# Reshaping a nanobody against a Vibrio YhcH/YjgK/YiaL family protein

A loop proline, offering both a nonpolar ring and a backbone carbonyl, marked the site where a nanobody (VHH) met its target, a YhcH/YjgK/YiaL family protein from Vibrio. The structures and binding effects described here, however plausible, were computed and never measured.

Target sequence: MLACHFHASDYRALLPALFVRAIDYVVSQDLNALESGRHTIPGIEQDDAFFMILDYQTTAESPVGPEFHHKYCDVQFIIQGEEQFGWAELTDTQHQQLSQEYHYDSQRDICFFDPQLVTLSYQTMSHDQFYLFPPRTAHMPNLSVTKTSQVRKVVIKLKYPA

Starting nanobody: DVQLQESGGGSVQAGGSLTLSCTASGLNIHLFAMGWYRQAPGKERELIATIRNYRPMLYKDSVQGRFIITRDNTGDNTKSTVTLQMNRLKPEDTAVYYCNTIDSYTYRDTWGQGTRVTVSS

Modelled complex:
């Protein structure tokens, strides 16, 4: 997992140029005015990058468990509300074995698994930062910080490797 | 849109059993998480049990070993029935029980109307 301040320039040199272009475009939008759901990025093929506006309420316990991916990195940042997420780095072996045991869904590019199989670190989302999850970084979003919160969040899907 | 229909609530004495049922209808309903929440008077709604066709399956610690969640999908993936078998009921299990579905990709949820369970000592 990589946590970056929007106003710190280091990520611009560290990330692929396509990722930086996608992030810059999305951050420049009036994100409170966009409809919930999937959106395209002008000048970028939809299979290479797209973003989603998600609107939901947080829960004290995850009903679905931690998730990981194969095809896309996530870049996530909160627009409204409060959210905590759990995360853990998977080895290549863990990623392969969990994908088989828990039946990775190639159409949604997602796999859920039993949280007892990893030790999760927890992070409260800062409104000043985005969080990048490579495909092998397990993450468990939608957690309440102290109480149920209505959340508006951006998820940018970035094809990996770029 | 997802449609939910719940049944099975009622009154029972402590140590008794009840079975709750929830049928969810919708496109690709087999890909949705389904579960049961409960809300006791003056308390927040709490997750009791969740199930998917695959894993993870979760139980709240206070019901582990007493409650059993099971799921049955139709062959065309447009209906799913989740059953909560509640055994060795205690007065603290008294609550309104809600069926819930969650799109695992968007976290959009749908709630049932609730079914009341009363456990008397």
């Amino acid at each position: 997992m990589l946590a970056c301040h929007f106003h710190a320039s280091d990520y611009r040199a560290l990330l692929p140029a396509l990722f930086v272009r996608a992030i810059d475009y999305v951050v420049s939008q009036d994100l409170n005015a966009l409809e919930s759901g999937r959106h395209t990025i002008p000048g970028i093929e939809q299979d290479d990058a797209f973003f989603m506006i998600l609107d939901y309420q947080t829960t004290a316990e995850s009903p679905v468990g931690p998730e990981f991916h194969h095809k896309y990195c996530d870049v996530q940042f909160i627009i409204q509300g409060e959210e905590q997420f759990g995360w853990a780095e998977l080895t290549d072996t863990q990623h392969q074995q969990l994908s088989q045991e828990y039946h990775y869904d190639s159409q949604r590019d997602i796999c859920f698994f039993d949280p007892q199989l990893v030790t999760l670190s927890y992070q409260t989302m800062s409104h000043d930062q985005f969080y990048l999850f490579p495909p092998r970084t397990a993450h468990m979003p939608n957690l309440s910080v102290t109480k149920t919160s209505q959340v508006r969040k951006v998820v940018i899907k970035l094809k990996y490797p770029a | 849109d997802v449609q939910l229909q719940e049944s099975g609530g009622g009154s029972v004495q402590a140590g008794g059993s009840l079975t709750l049922s929830c049928t969810a209808s919708g496109l690709n309903i087999h890909l949705f998480a389904m579960g049961w929440y409960r809300q006791a008077p003056g308390k927040e709604r709490e997750l009791i049990a969740t199930i998917r066709n695959y894993r993870p399956m979760l139980y709240k610690d206070s019901v582990q070993g007493r409650f059993i969640i099971t799921r049955d999908n139709t062959g065309d993936n447009t209906k799913s029935t989740v059953t909560l078998q509640m055994n060795r009921l205690k007065p603290e299990d008294t609550a309104v029980y809600y069926c819930n579905t969650i799109d695992s990709y968007t976290y959009r949820d749908t709630w049932g109307q609730g079914t009341r369970v009363t456990v008397s000592s």

Residues were numbered sequentially along each chain, without an antibody numbering scheme. The proline, target Pro63, lay against binder Leu47 in the framework, Thr50 in CDR2 and Ile102 in CDR3. Elsewhere, CDR2 covered target His103 and Phe112 to Asp114, while CDR3 reached target Arg108 and a patch around Tyr56.

## Step 1: I102P

The I102P variant was predicted to bind far less avidly than the starting design. Binder Ile102 had rested on target Pro63, but the variant could not be placed reliably. Proline restricts the backbone and removes an amide hydrogen, which may have distorted CDR3. The change was dropped.

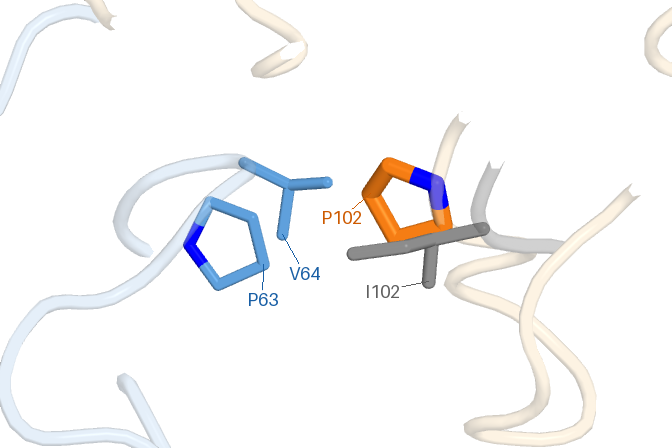
I102P beside target Pro63 and Val64, with the old side chain gray, the new one orange and target residues blue. The close-ups each come from a single predicted structure, whose polar contacts are dashed; only those that persist from model to model count as bonds in the text.

## Step 2: P56A, S104D and Y107F

For the P56A, S104D and Y107F variant, predicted binding deteriorated sharply. Binder Pro56 had touched target Phe113 and Asp114, and binder Ser104 had met Phe112. Binder Tyr107 had lain among target Tyr56, Val64, Pro141 and Asn142, with a hydrogen bond to Glu67 that a phenylalanine side chain cannot make. No dependable complex emerged to separate these effects, and the starting design stayed.

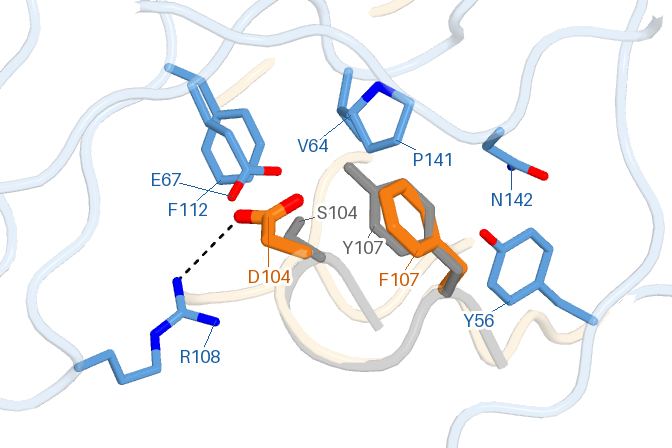
Y107F and S104D with target residues including Tyr56, Glu67, Arg108 and Phe112.

## Step 3: P56L and S104T

With P56L and S104T, the modelled binder held the target more firmly, and both changes were kept. Binder Leu56 retained target Phe113 and Asp114 and also reached Tyr102 and Phe112, while binder Thr104 added target Val64. Both probably buried more nonpolar surface. Elsewhere, binder Arg55 met target Glu101, Leu58 met Pro115, and Lys60 formed a salt bridge with Glu61, although binder Tyr54 left target His103.

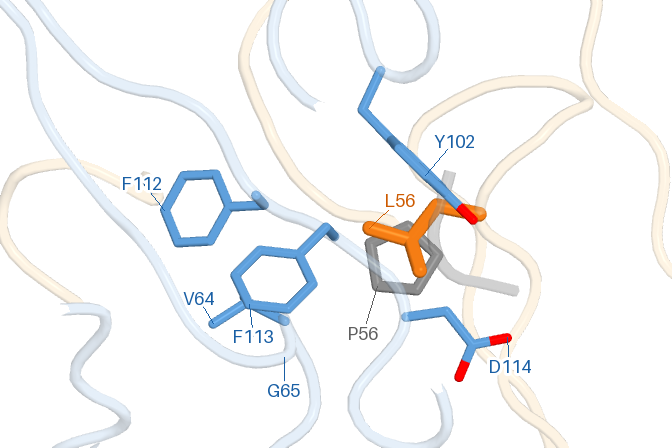
P56L with target Tyr102, Phe112, Phe113 and Asp114.

## Step 4: A33L, R52S and Y54R

The A33L, R52S and Y54R variant was expected to bind much less avidly than the best design so far, and was set aside. Binder Ala33 had grazed target Pro63 and Val64, Arg52 had leaned on target Phe112, and Tyr54 had brushed target His103. Leucine may have crowded the proline's loop, but the new arrangement was too uncertain to show a cause.

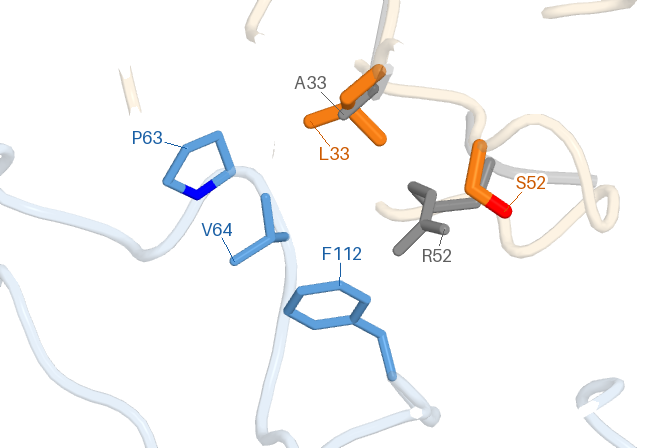
A33L and R52S near target Pro63, Val64 and Phe112.

## Step 5: T50I, L56F and I102S

For T50I, L56F and I102S together, computed binding fell steeply, leaving no trustworthy placement. Binder Thr50 had hydrogen-bonded to the backbone of target Pro63, and isoleucine lacks the hydroxyl to do so. Ser102 offered that proline less nonpolar surface, and Phe56 brought a rigid ring where leucine had fitted. Any of these could have contributed, and none was kept.

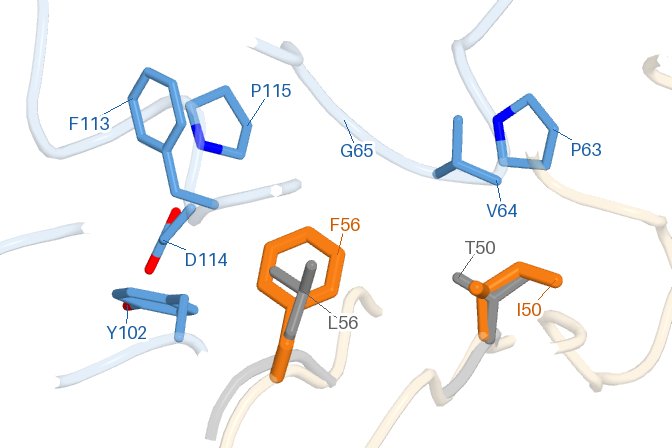
L56F and T50I with target residues including Pro63, Tyr102 and Phe113.

## Step 6: R52D

With R52D, the binder was predicted to hold the target more firmly, and the change was carried forward. Binder Arg52 had lain against target Phe112, whereas Asp52 made no lasting contact. Binder Thr104 gained a hydrogen bond to target Arg108, the binder's own Arg108 gained one to target Ser36, and binder Tyr54 returned to His103. Binder Asp103 lost its salt bridge to target Arg108, and binder Arg55 left Glu101. The benefit seemed indirect, perhaps from removing bulk or positive charge.

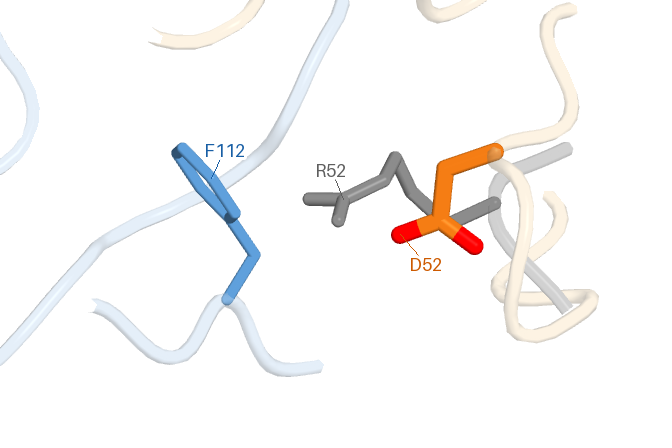
R52D beside target Phe112.

## Step 7: I102L, Y105P and T106S

The I102L, Y105P and T106S variant was predicted to bind far less avidly, and it sat differently on the target. Binder residue 102 moved from target Pro63 to Arg108, and residue 105 from target Met52 and Arg108 to Val64. Binder residue 106 left target Leu54 and only skimmed Tyr102. The proline may have reshaped CDR3, though it was not tested alone. The variant was discarded.

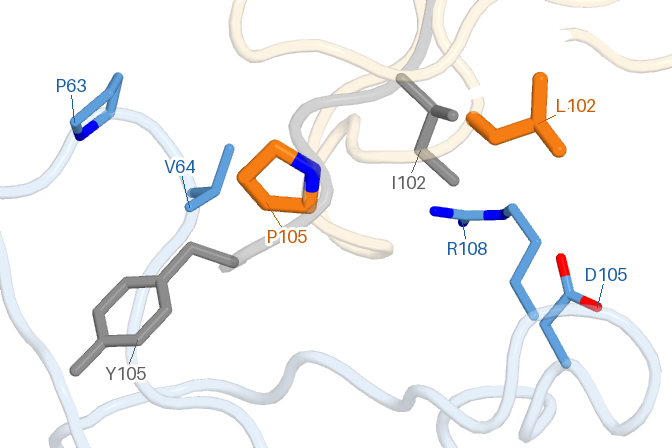
Y105P and I102L near target Pro63, Val64, Asp105 and Arg108, with the old binder laid onto the new pose.

## Step 8: T104V and Y105E

For the T104V and Y105E variant, predicted binding persisted about unchanged. Binder Val104 touched target Val64 and Phe112 but lost threonine's hydrogen bond to Arg108. Binder Glu105 stayed against that arginine and gave up target Met52. A favorable charge may have offset the losses, or both changes may have mattered little. The step 6 design remained in place.

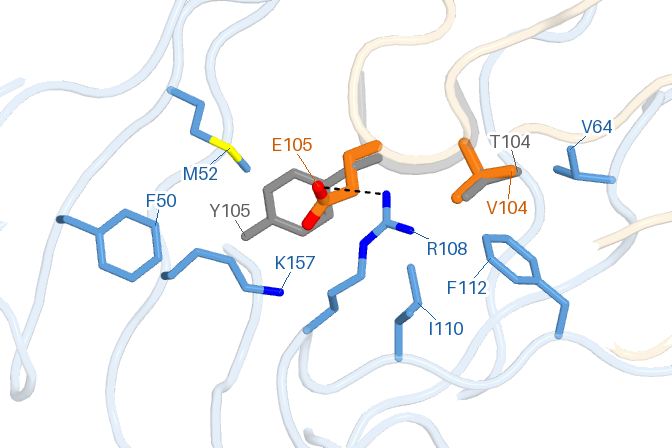
T104V and Y105E with target residues including Met52, Val64, Arg108 and Phe112.

## Step 9: L31P and L58W

With L31P and L58W, the modelled binder held the target much less firmly, so neither was retained. Binder residue 31 still touched target Arg108. Binder Leu58 had nestled against target Val64 and Pro115, but Trp58 scarcely reached Glu61. Binder Leu56 also lost target Phe112 and Asp114, and Leu47 lost target Glu61, suggesting that the large indole displaced its neighbors. A backbone effect from Pro31 remained possible.

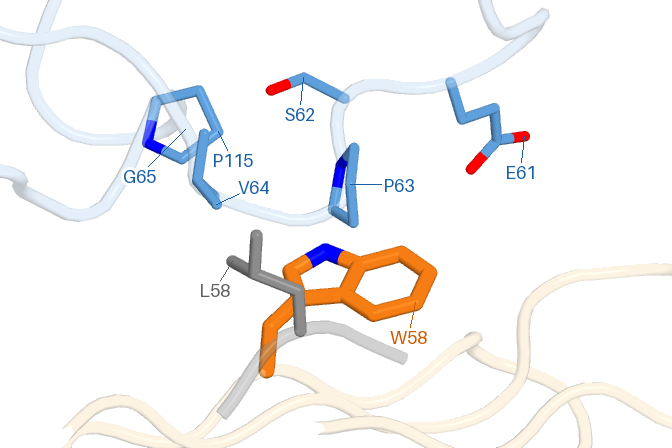
L58W near target Glu61, Val64 and Pro115.

## Step 10: L56P

The L56P variant was expected to bind far less avidly than the best design so far. Binder Leu56 had spanned target Tyr102, Phe112, Phe113 and Asp114, whereas the restored proline held none of them steadily. New contacts from binder residues 55, 57 and 58 did not compensate, and binder Arg108 lost target Ser36. This lone reversal suggested that leucine's reach into the aromatic patch mattered, and leucine stayed.

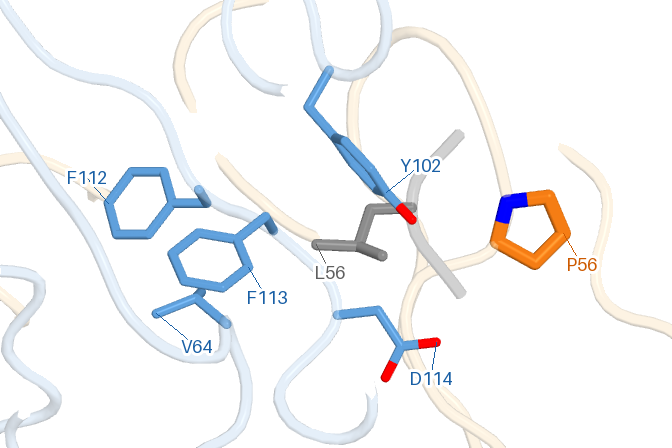
L56P with target Val64, Tyr102, Phe112, Phe113 and Asp114.

## Step 11: L56F and T104L

For the L56F and T104L variant, computed binding deteriorated greatly, and the pair was dropped. Binder Phe56 kept target Tyr102, Phe113 and Asp114 but missed Phe112. Binder Leu104 met target Val64 and Phe112 without bonding to Arg108, and binder Leu47 left Glu61. Losing that hydrogen bond had been tolerated in step 8, so excess bulk at either position seemed the likelier cause.

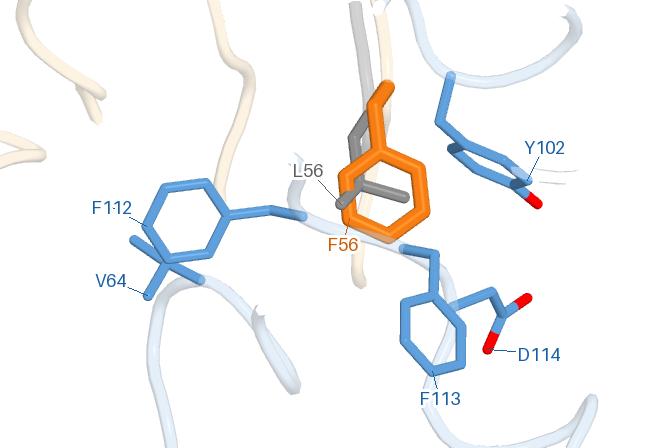
L56F among target Tyr102, Phe112, Phe113 and Asp114.

## Step 12: L58I and Y105H

With L58I and Y105H, the binder was predicted to hold the target less firmly. Binder Ile58 kept target Val64 but lost Pro115, perhaps because it branches closer to the backbone. Binder His105 kept target Met52 but lost Arg108. Binder Leu47 and Arg108 also parted from target Glu61 and Ser36, respectively. Neither change was adopted.

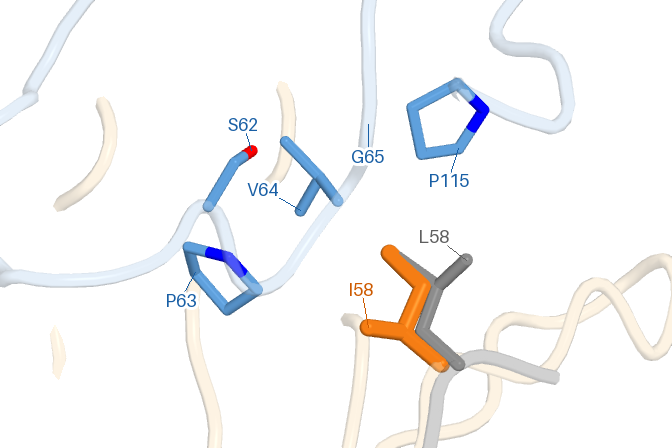
L58I near target Pro63, Val64 and Pro115.

## Step 13: I102Y, Y105E and R108Q

The I102Y, Y105E and R108Q variant was predicted to bind more avidly, and became the best design so far. Binder Tyr102 covered target Pro63 and Val64 and hydrogen-bonded to Asn142. Binder Glu105 formed a salt bridge with target Arg108, and binder Gln108 traded target Ser36 for the backbone of Asp55. Binder Tyr107 took over target Leu54 from Thr106, releasing target Val64 and Glu67. The new polar pairings plausibly helped, but no single change could be credited.

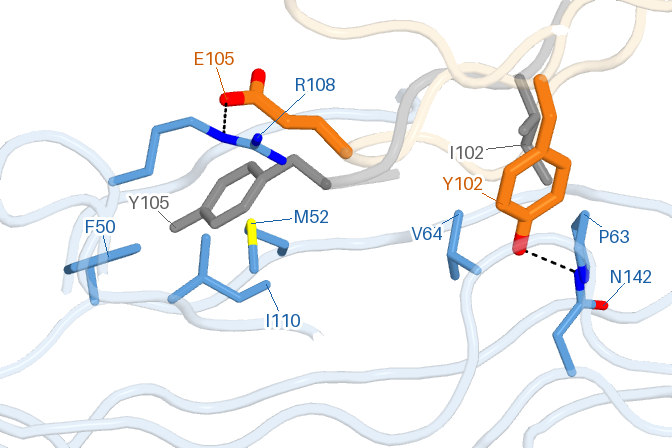
Y105E and I102Y with target residues including Pro63, Val64, Arg108 and Asn142.

## Step 14: N53A, R55G and D109S

For the N53A, R55G and D109S variant, predicted binding improved, and all three were kept. None of these binder positions touched the target steadily before or after, so their own contacts offered no explanation. Binder Tyr54, however, moved from target His103 to Asp105 and hydrogen-bonded to target Arg108, possibly helped by a flexible glycine next door. Binder Leu31 and Tyr107 slipped from target Arg108 and Pro141, respectively.

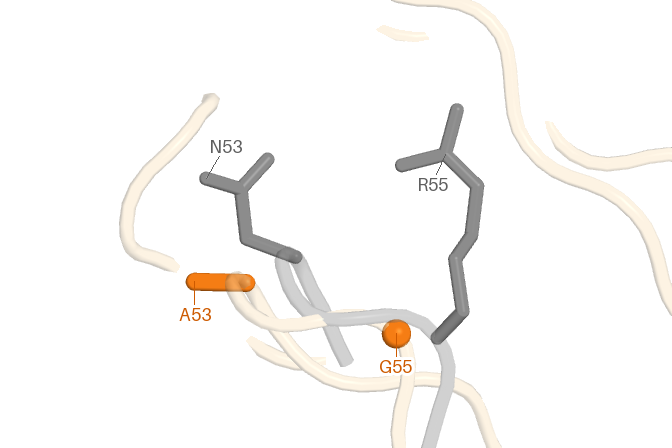
N53A and R55G, with no target residue close enough to be drawn.

## Step 15: N28D, T104E and E105D

With N28D, T104E and E105D, the modelled binder held the target less firmly, and the set was rejected. Binder residue 28 stayed out of contact. Binder Glu104 replaced a hydrogen bond to target Arg108 with a salt bridge, and Asp105 preserved the existing bridge. The contacts did not explain the decline, although adjacent carboxylates may have repelled each other or been costly to strip of water.

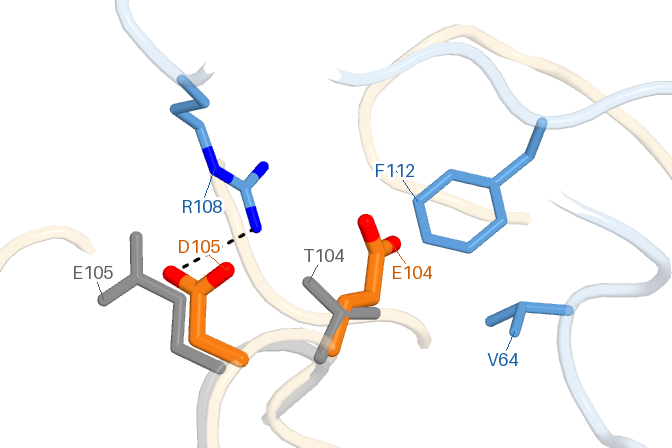
T104E and E105D with target Val64, Arg108 and Phe112.

## Step 16: L31W and Y54L

The L31W and Y54L variant was expected to bind less avidly, and was not pursued. Binder Trp31 lay more fully against target Arg108 than leucine had. Binder Leu54 only brushed target Tyr102 and His103, surrendering tyrosine's hydrogen bonds to Asp105 and Arg108 and its contact with Phe112. Those losses probably outweighed the gain.

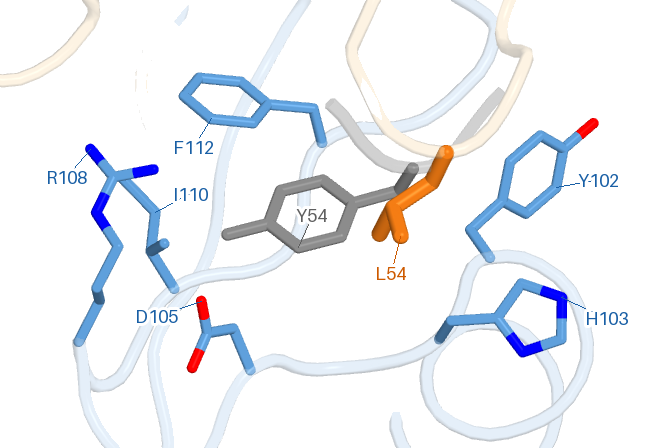
Y54L near target Tyr102, His103, Asp105, Arg108 and Phe112.

## Step 17: A33M

For the A33M variant, computed binding deteriorated, so alanine stayed. Binder Met33 pressed on target Pro63 and Val64, and binder Leu31 and the Thr104 backbone gained contacts with target Arg108. However, binder Tyr54 shifted from target Asp105 back to His103, and binder Leu47 lost Glu61. Filling this space apparently disturbed more useful interactions nearby.

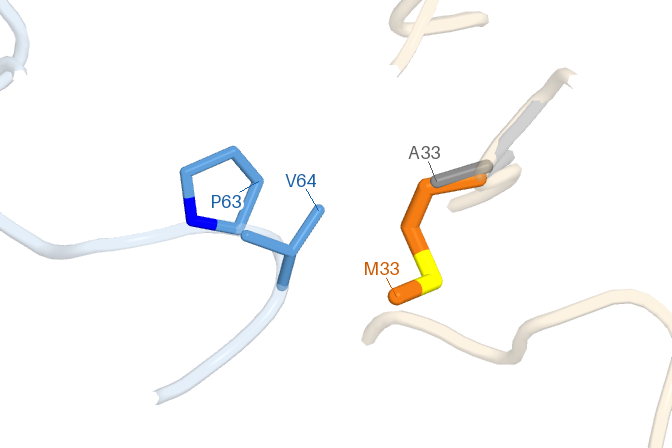
A33M beside target Pro63 and Val64.

## The resulting design and the target's preferences

The best design overall came from step 14 and was predicted to bind far better than the start. It carried R52D, N53A, R55G, P56L, I102Y, S104T, Y105E, R108Q and D109S.

Final nanobody: DVQLQESGGGSVQAGGSLTLSCTASGLNIHLFAMGWYRQAPGKERELIATIDAYGLMLYKDSVQGRFIITRDNTGDNTKSTVTLQMNRLKPEDTAVYYCNTYDTETYQSTWGQGTRVTVSS

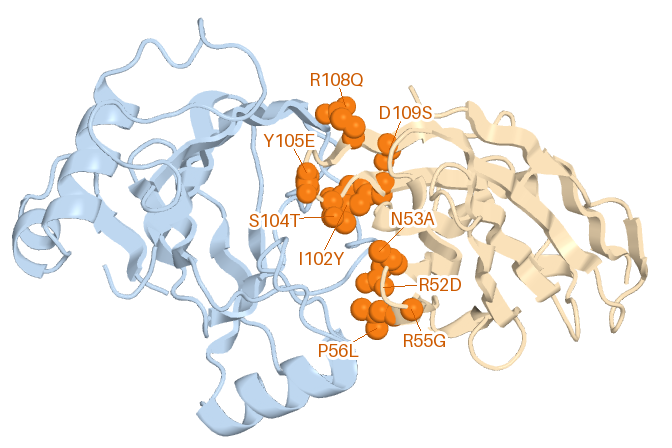
The whole final complex, with the target pale blue, the binder pale orange and side chains that differ from the start as orange spheres.

The predictions favored nonpolar side chains of moderate size in CDR2: Leu56 against target Tyr102 and Phe112 to Asp114, and Leu58 against target Val64. Around target Pro63, they favored residues combining nonpolar surface with a hydroxyl, with binder Thr50 bonding to the proline's backbone and binder Tyr102 to target Asn142. Target Arg108 was best served by one acidic partner, binder Glu105, alongside neutral Thr104 and Tyr54, the latter also bonding to target Asp105. Binder Leu47 on target Glu61, Tyr107 on target Leu54, Tyr56 and Asn142, and Gln108 on the target Asp55 backbone completed the interface. At binder position 52, aspartate was preferred to arginine despite making no steady contact.

The predictions disfavored proline at binder positions 56 and 102 and methionine at 33, each tested alone. Combined changes also cautioned, less conclusively, against large rings at 56 or 58, removing the hydroxyl at 50, 54 or 107, and placing acids at both 104 and 105.